Student: The target is an HxlR-type helix-turn-helix domain protein from Nocardioides, and the binder is a 69-residue miniprotein.

Target sequence: MLLPSDPGRGVFHSRWDIEIIALGLMGECRFGDFQRRLGISRKVLSERLRQLVAEDFFERRLYQARPPRYEYRLTPKGKALRVAIAAMAAWVREWRPGLEDSWLIEPHE

Starting binder: PSSSEEVFAALGIALNLYNEVLEALGEGYSKEEVYDLFKEAVEEFARENGDFGFAELFYALLDALFKEQ

What is the site like?

Tutor: It is largely hydrophobic, including target Phe12, Ala84, Met88 and Trp91. The binder's first and third helices cover it, while its second meets the target's N-terminal loop. All structures and binding outcomes here are computational estimates, not measurements.

Student: The first round puts glutamine in place of binder Ala41. What happens?

Tutor: It ranks about the same. Alanine rests against target Pro4, whereas glutamine reaches Leu3, and binder Leu37 loses target Met1. Contacts seem merely traded, and the starting binder remains the working design.

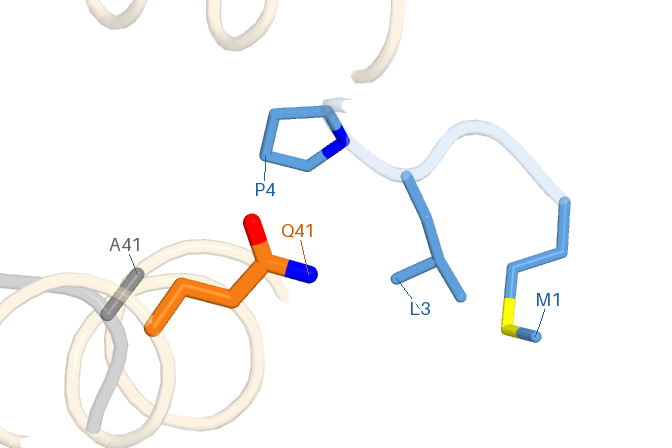
Glutamine replacing Ala41 near target Met1, Leu3 and Pro4, with the old side chain gray, the new orange and the target blue. Only one of the repeated predictions is pictured each time, with dashes for its possible hydrogen bonds; a bond that most other predictions lack is treated as absent in the text.

Student: What about methionine in place of Ala14 and isoleucine in place of Leu15?

Tutor: That is a far poorer predicted binder, with no reliable placement on the target. In the first helix, Ala14 grazes target Met88, and Leu15 nestles against Phe12, Leu81 and Met88. Extra bulk or altered branching could spoil that fit.

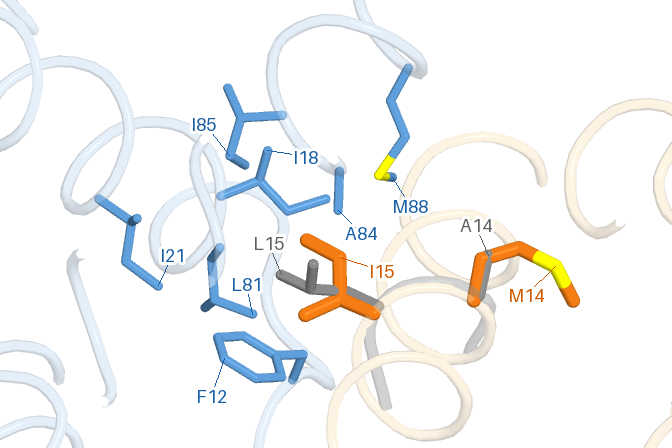
Methionine at 14 and isoleucine at 15, near target Phe12, Leu81 and Met88.

Student: Leucine in place of Phe8, with valine in place of Leu22?

Tutor: It ranks lower. Leucine keeps phenylalanine's partners, target Arg15 and Trp103, but the shorter valine loses Ala80. Binder Glu68's salt bridge to target Arg82 also goes, suggesting a wider loosening.

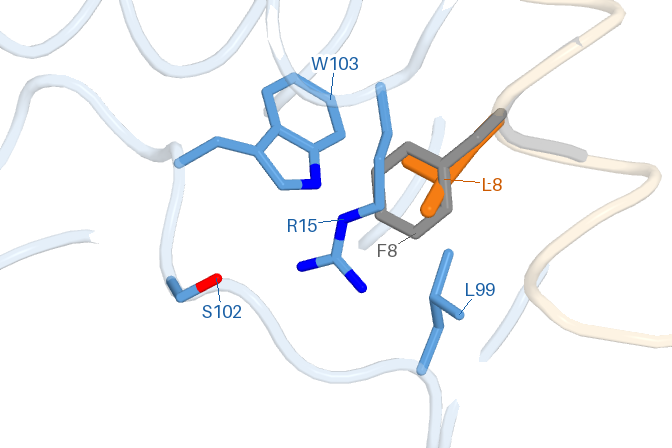
Leucine replacing Phe8, near target Arg15 and Trp103.

Student: In the third helix, valine in place of Leu61 and lysine in place of Ala64?

Tutor: The modelled interface deteriorates. Leucine spans target Ala84, Ala87 and Met88, while valine reaches only Ala84. Lysine leans on target Val83, which alanine only brushes, but apparently cannot compensate.

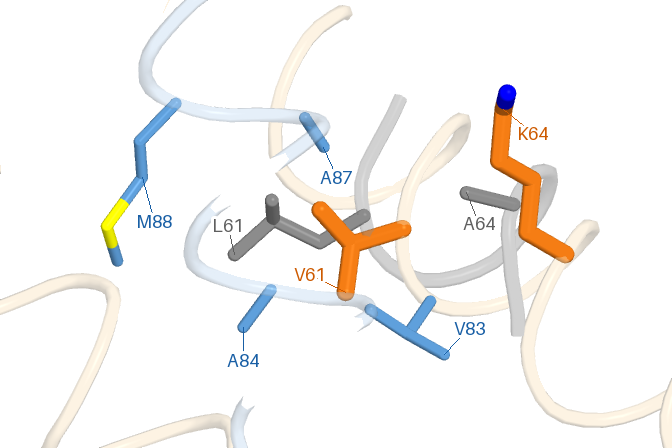
Valine at 61 and lysine at 64, near target Val83, Ala84, Ala87 and Met88.

Student: Glutamate in place of Ala14, and threonine in place of Leu37?

Tutor: It ranks far lower, and its position on the target becomes uncertain. Glutamate brings charge beside target Met88, while threonine removes a hydrophobic partner for Met1. I suspect the glutamate, since the Met1 contact disappears harmlessly in the first round.

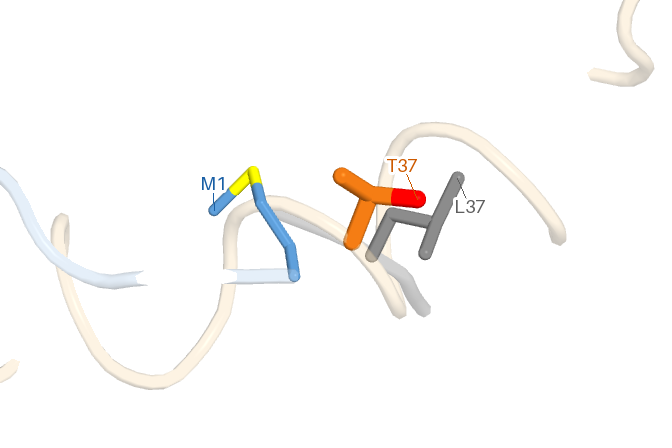
Threonine replacing Leu37, overlaid near target Met1.

Student: Alanine in place of Leu57, plus threonine in place of Leu61?

Tutor: These are predicted to diminish binding. Leu57 lies against target Met88 and Trp91, but alanine only skims Trp91, and threonine retains just Ala84. Both probably leave hydrophobic surface poorly covered.

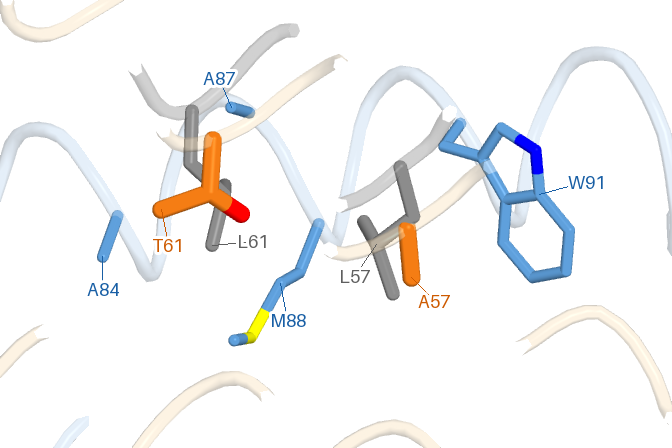
Alanine at 57 and threonine at 61, near target Ala84, Ala87, Met88 and Trp91.

Student: Suppose isoleucine in place of Leu15 is paired with valine in place of Leu61?

Tutor: It is predicted to bind far worse, and no dependable complex emerges. Both leucines touch target Met88, and side chains that branch nearer the backbone may fit there badly. Both variants containing Ile15 fare this poorly, though neither isolates it.

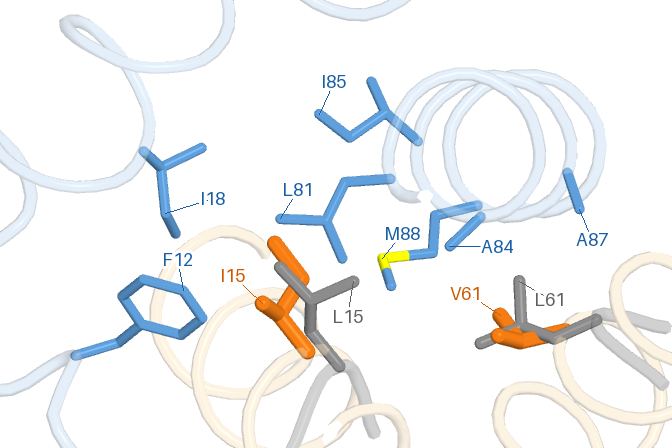
Isoleucine at 15 and valine at 61, near target Phe12, Ala84 and Met88.

Student: Asparagine in place of Leu57, on its own?

Tutor: That ranks lower. Asparagine keeps target Trp91 but loses Met88, and binder Phe8 and Leu11 lose target Trp103 and Val92 respectively. A polar amide seems ill suited to this oily patch.

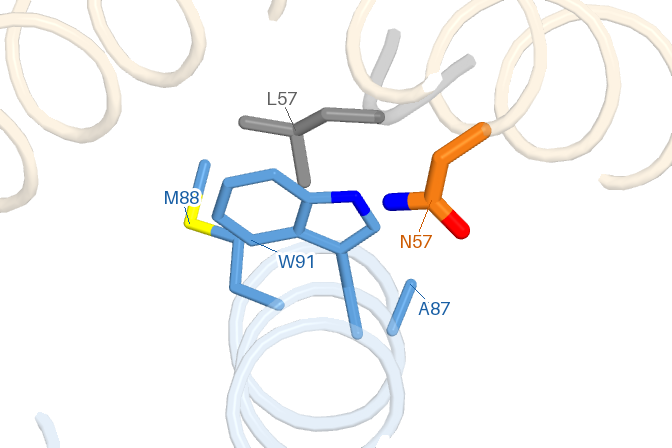
Asparagine replacing Leu57, near target Met88 and Trp91.

Student: Phenylalanine in place of Tyr18, and tryptophan in place of Leu57?

Tutor: The result is a poorer predicted binder. Phenylalanine preserves tyrosine's contacts with target Leu81 and Ala84. Tryptophan adds packing and a backbone hydrogen bond at target Ala87, but binder Leu61 loses target Met88, so the large ring may crowd its neighbour.

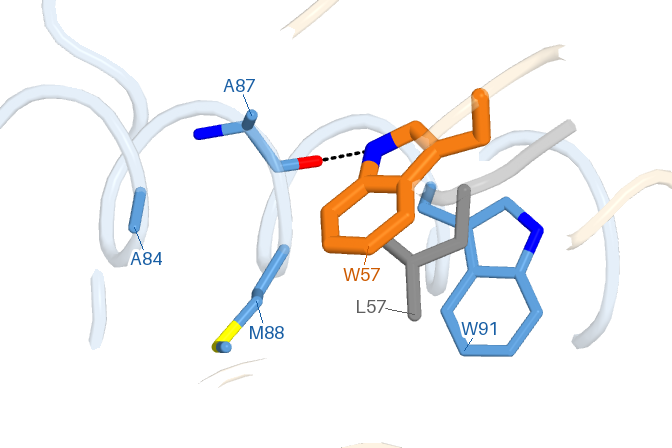
Tryptophan replacing Leu57, near target Ala87, Met88 and Trp91.

Student: Threonine in place of Gly53?

Tutor: It ranks higher and becomes the working design. Glycine grazes target Trp91, and threonine grazes Arg96 too, while binder Leu37 and Leu57 lose target Met1 and Met88. These contacts hardly explain the gain; replacing flexible glycine may steady the third helix.

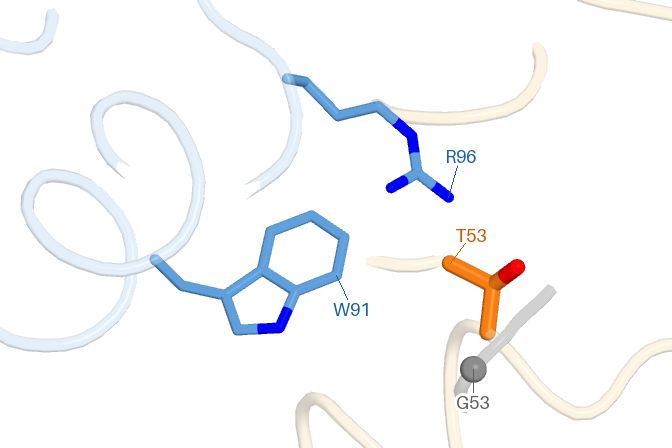
Threonine replacing Gly53, overlaid near target Trp91 and Arg96.

Student: Alanine in place of Gly12, with phenylalanine in place of Leu57?

Tutor: The modelled interface deteriorates. Glycine hardly meets target Phe12 and Ile18, whereas alanine sits against Phe12 and His13. Phenylalanine extends beyond target Trp91 to Ala87 and Met88, but binder Leu61 loses both. Again, a ring at 57 may compete with it.

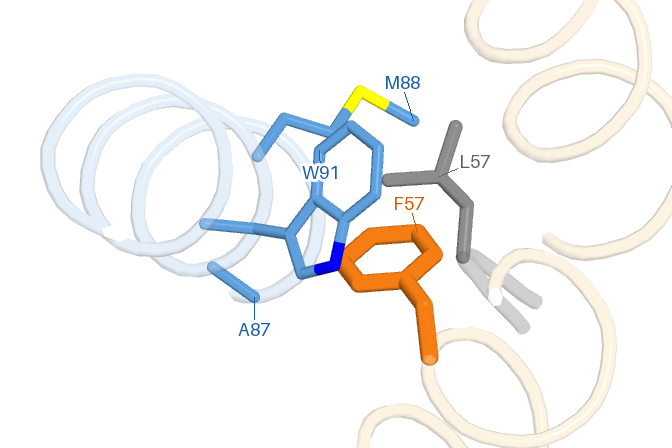
Phenylalanine replacing Leu57, near target Ala87, Met88 and Trp91.

Student: Phenylalanine in place of Leu11, and alanine in place of Glu56?

Tutor: This pair is predicted to bind worse. Leucine touches target Met88, and phenylalanine adds Ile18, Trp91 and Val92. Position 56 brushes target Trp91 either way. The contacts leave the decline unexplained.

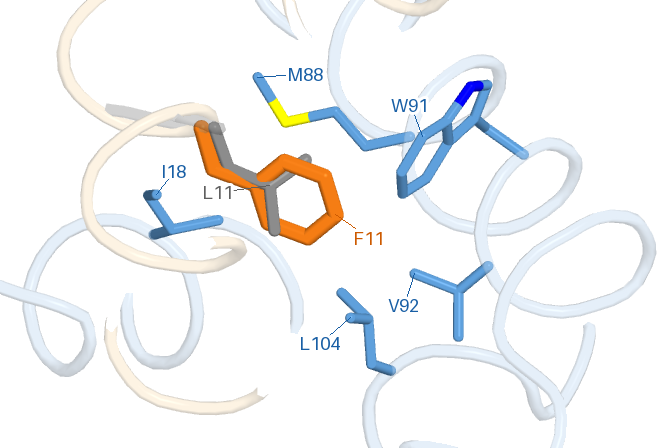
Phenylalanine replacing Leu11, near target Ile18, Met88, Trp91 and Val92.

Student: Aspartate in place of Ser3, and leucine in place of Glu20?

Tutor: Together they are predicted to boost binding, and both join the working design. Neither residue at 3 makes lasting target contact. Glutamate touches target Pro4 and hydrogen-bonds to Ser5; leucine instead meets Met1 and Pro4. Binder Leu37 and Phe38 also gain target Leu3 and Met1. A hydrophobic cluster may be forming, though aspartate could help by stabilizing the helix's start.

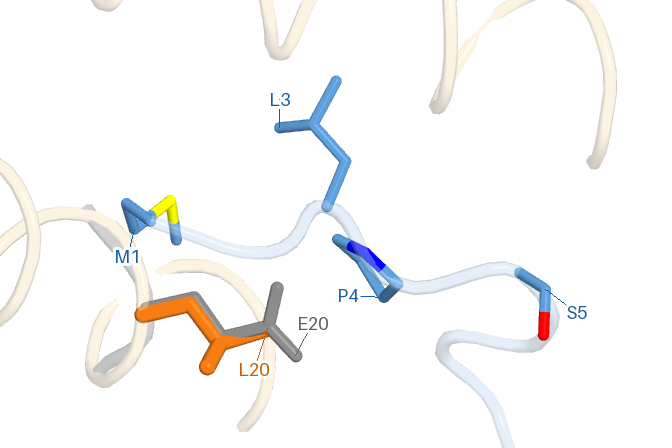
Leucine replacing Glu20, near target Met1, Leu3, Pro4 and Ser5.

Student: Glutamine in place of Phe8, and glycine in place of Asn19?

Tutor: It ranks lower. Glutamine still touches target Arg15 and Trp103, though without an aromatic face. Glycine gives up asparagine's contact with target Phe57 and may weaken the helix. Either could be responsible.

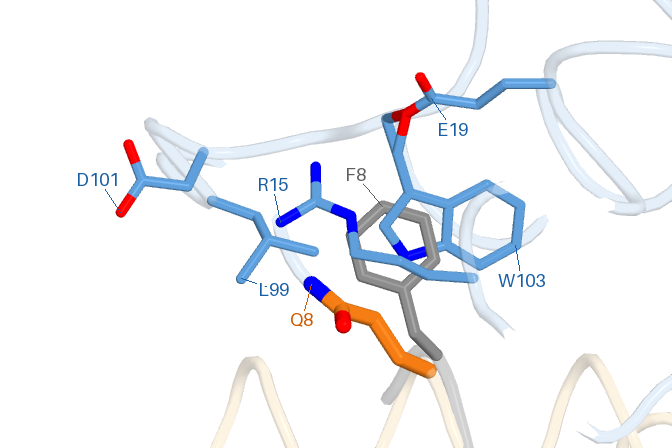
Glutamine replacing Phe8, near target Arg15 and Trp103.

Student: Phenylalanine in place of Ile13?

Tutor: That is predicted to diminish binding. Isoleucine fits against target Pro7 and Gly8. The ring keeps only Pro7, which binder Phe45 loses, suggesting crowding. New contacts elsewhere, including a salt bridge from binder Asp51 to target Arg96, apparently fail to offset it.

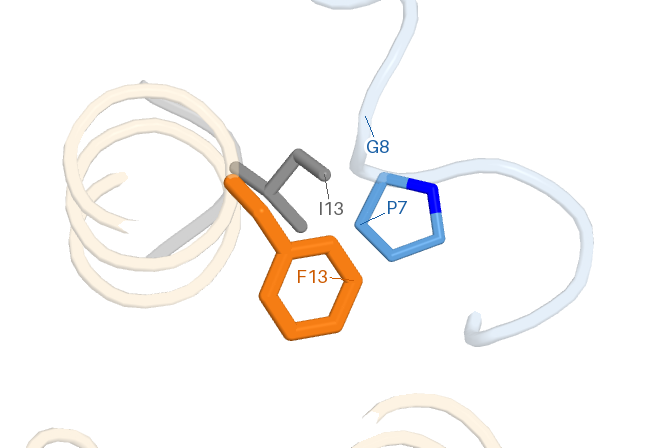
Phenylalanine replacing Ile13, near target Pro7 and Gly8.

Student: Glutamate in place of Gly12, with proline in place of Glu56?

Tutor: The modelled interface deteriorates sharply. Glutamate reaches target His13, but brings charge near hydrophobic Phe12 and Ile18. Proline loses the faint contact with target Trp91 and could distort the third helix. Binder Asn16 also loses a hydrogen bond to target Pro7.

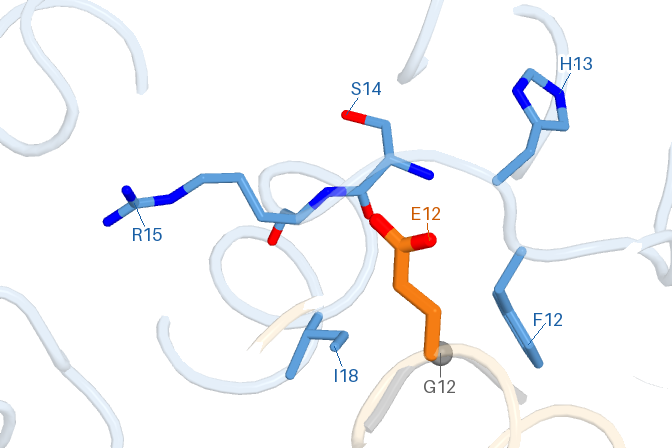
Glutamate replacing Gly12, near target Phe12, His13 and Ile18.

Student: Tyrosine in place of Val7, and aspartate in place of Asn16?

Tutor: This is a far poorer predicted binder. Tyrosine adds target Trp91 to valine's Arg96 and Leu99. Aspartate keeps asparagine's hydrogen bonds to the backbone of target Val11 and Phe12, but loses the one to Pro7. Its inability to donate a side-chain hydrogen bond may matter, as may its charge or tyrosine's bulk.

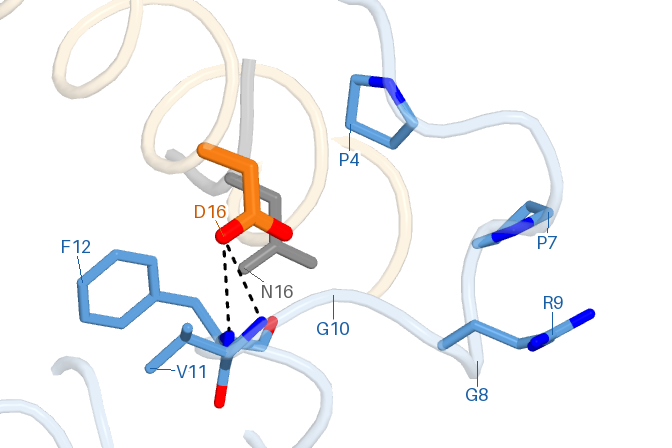
Aspartate replacing Asn16, near target Pro7, Gly10, Val11 and Phe12.

Student: Leucine in place of Gly12, and isoleucine in place of Leu57?

Tutor: It is predicted to bind better, and both are kept. Where glycine makes only glancing contact, leucine settles against target Phe12, His13, Ser14 and Ile18. Isoleucine maintains the contact with target Trp91. Filling the space at 12 plausibly helps, although the replacements are not separated. Binder Asn16 loses its bond to target Pro7 here too, so that bond appears dispensable.

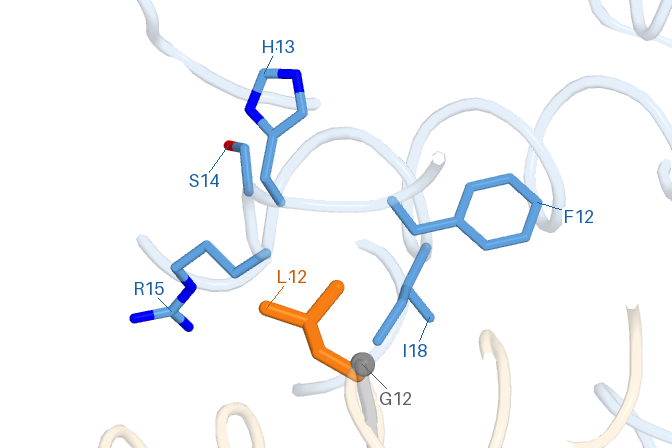
Leucine replacing Gly12, near target Phe12, His13, Ser14 and Ile18.

Student: Which design is best overall?

Tutor: This last one, carrying Asp3, Leu12, Leu20, Thr53 and Ile57. It ranks far higher than the start, with a confidently predicted interface.

Final binder: PSDSEEVFAALLIALNLYNLVLEALGEGYSKEEVYDLFKEAVEEFARENGDFTFAEIFYALLDALFKEQ

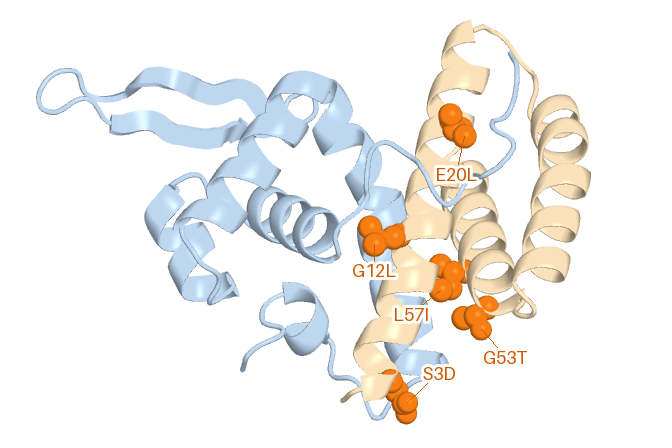
The final complex, with the target pale blue, the binder pale orange and changed side chains as orange spheres.

Student: So what does this target want?

Tutor: The predictions favor an aliphatic core: binder Leu11, Leu15 and Leu61 around target Met88, Leu12 against target Phe12 and Ile18, and leucine or isoleucine at 57 against target Trp91. Around it, they favor neutral Asn16 bonding to the target backbone, Phe8 beside target Arg15, Ile13 and Leu20 along the target's N-terminal loop, and threonine over glycine at 53.

They disfavor rings at binder positions 11, 13 and 57, small or polar residues at 57, shorter ones at 61, methionine at 14, isoleucine at 15, proline at 56 and acids at 12, 14 or 16. Most of these come from paired replacements, so individual blame is tentative. Fit appears to matter more than simply touching more of the target.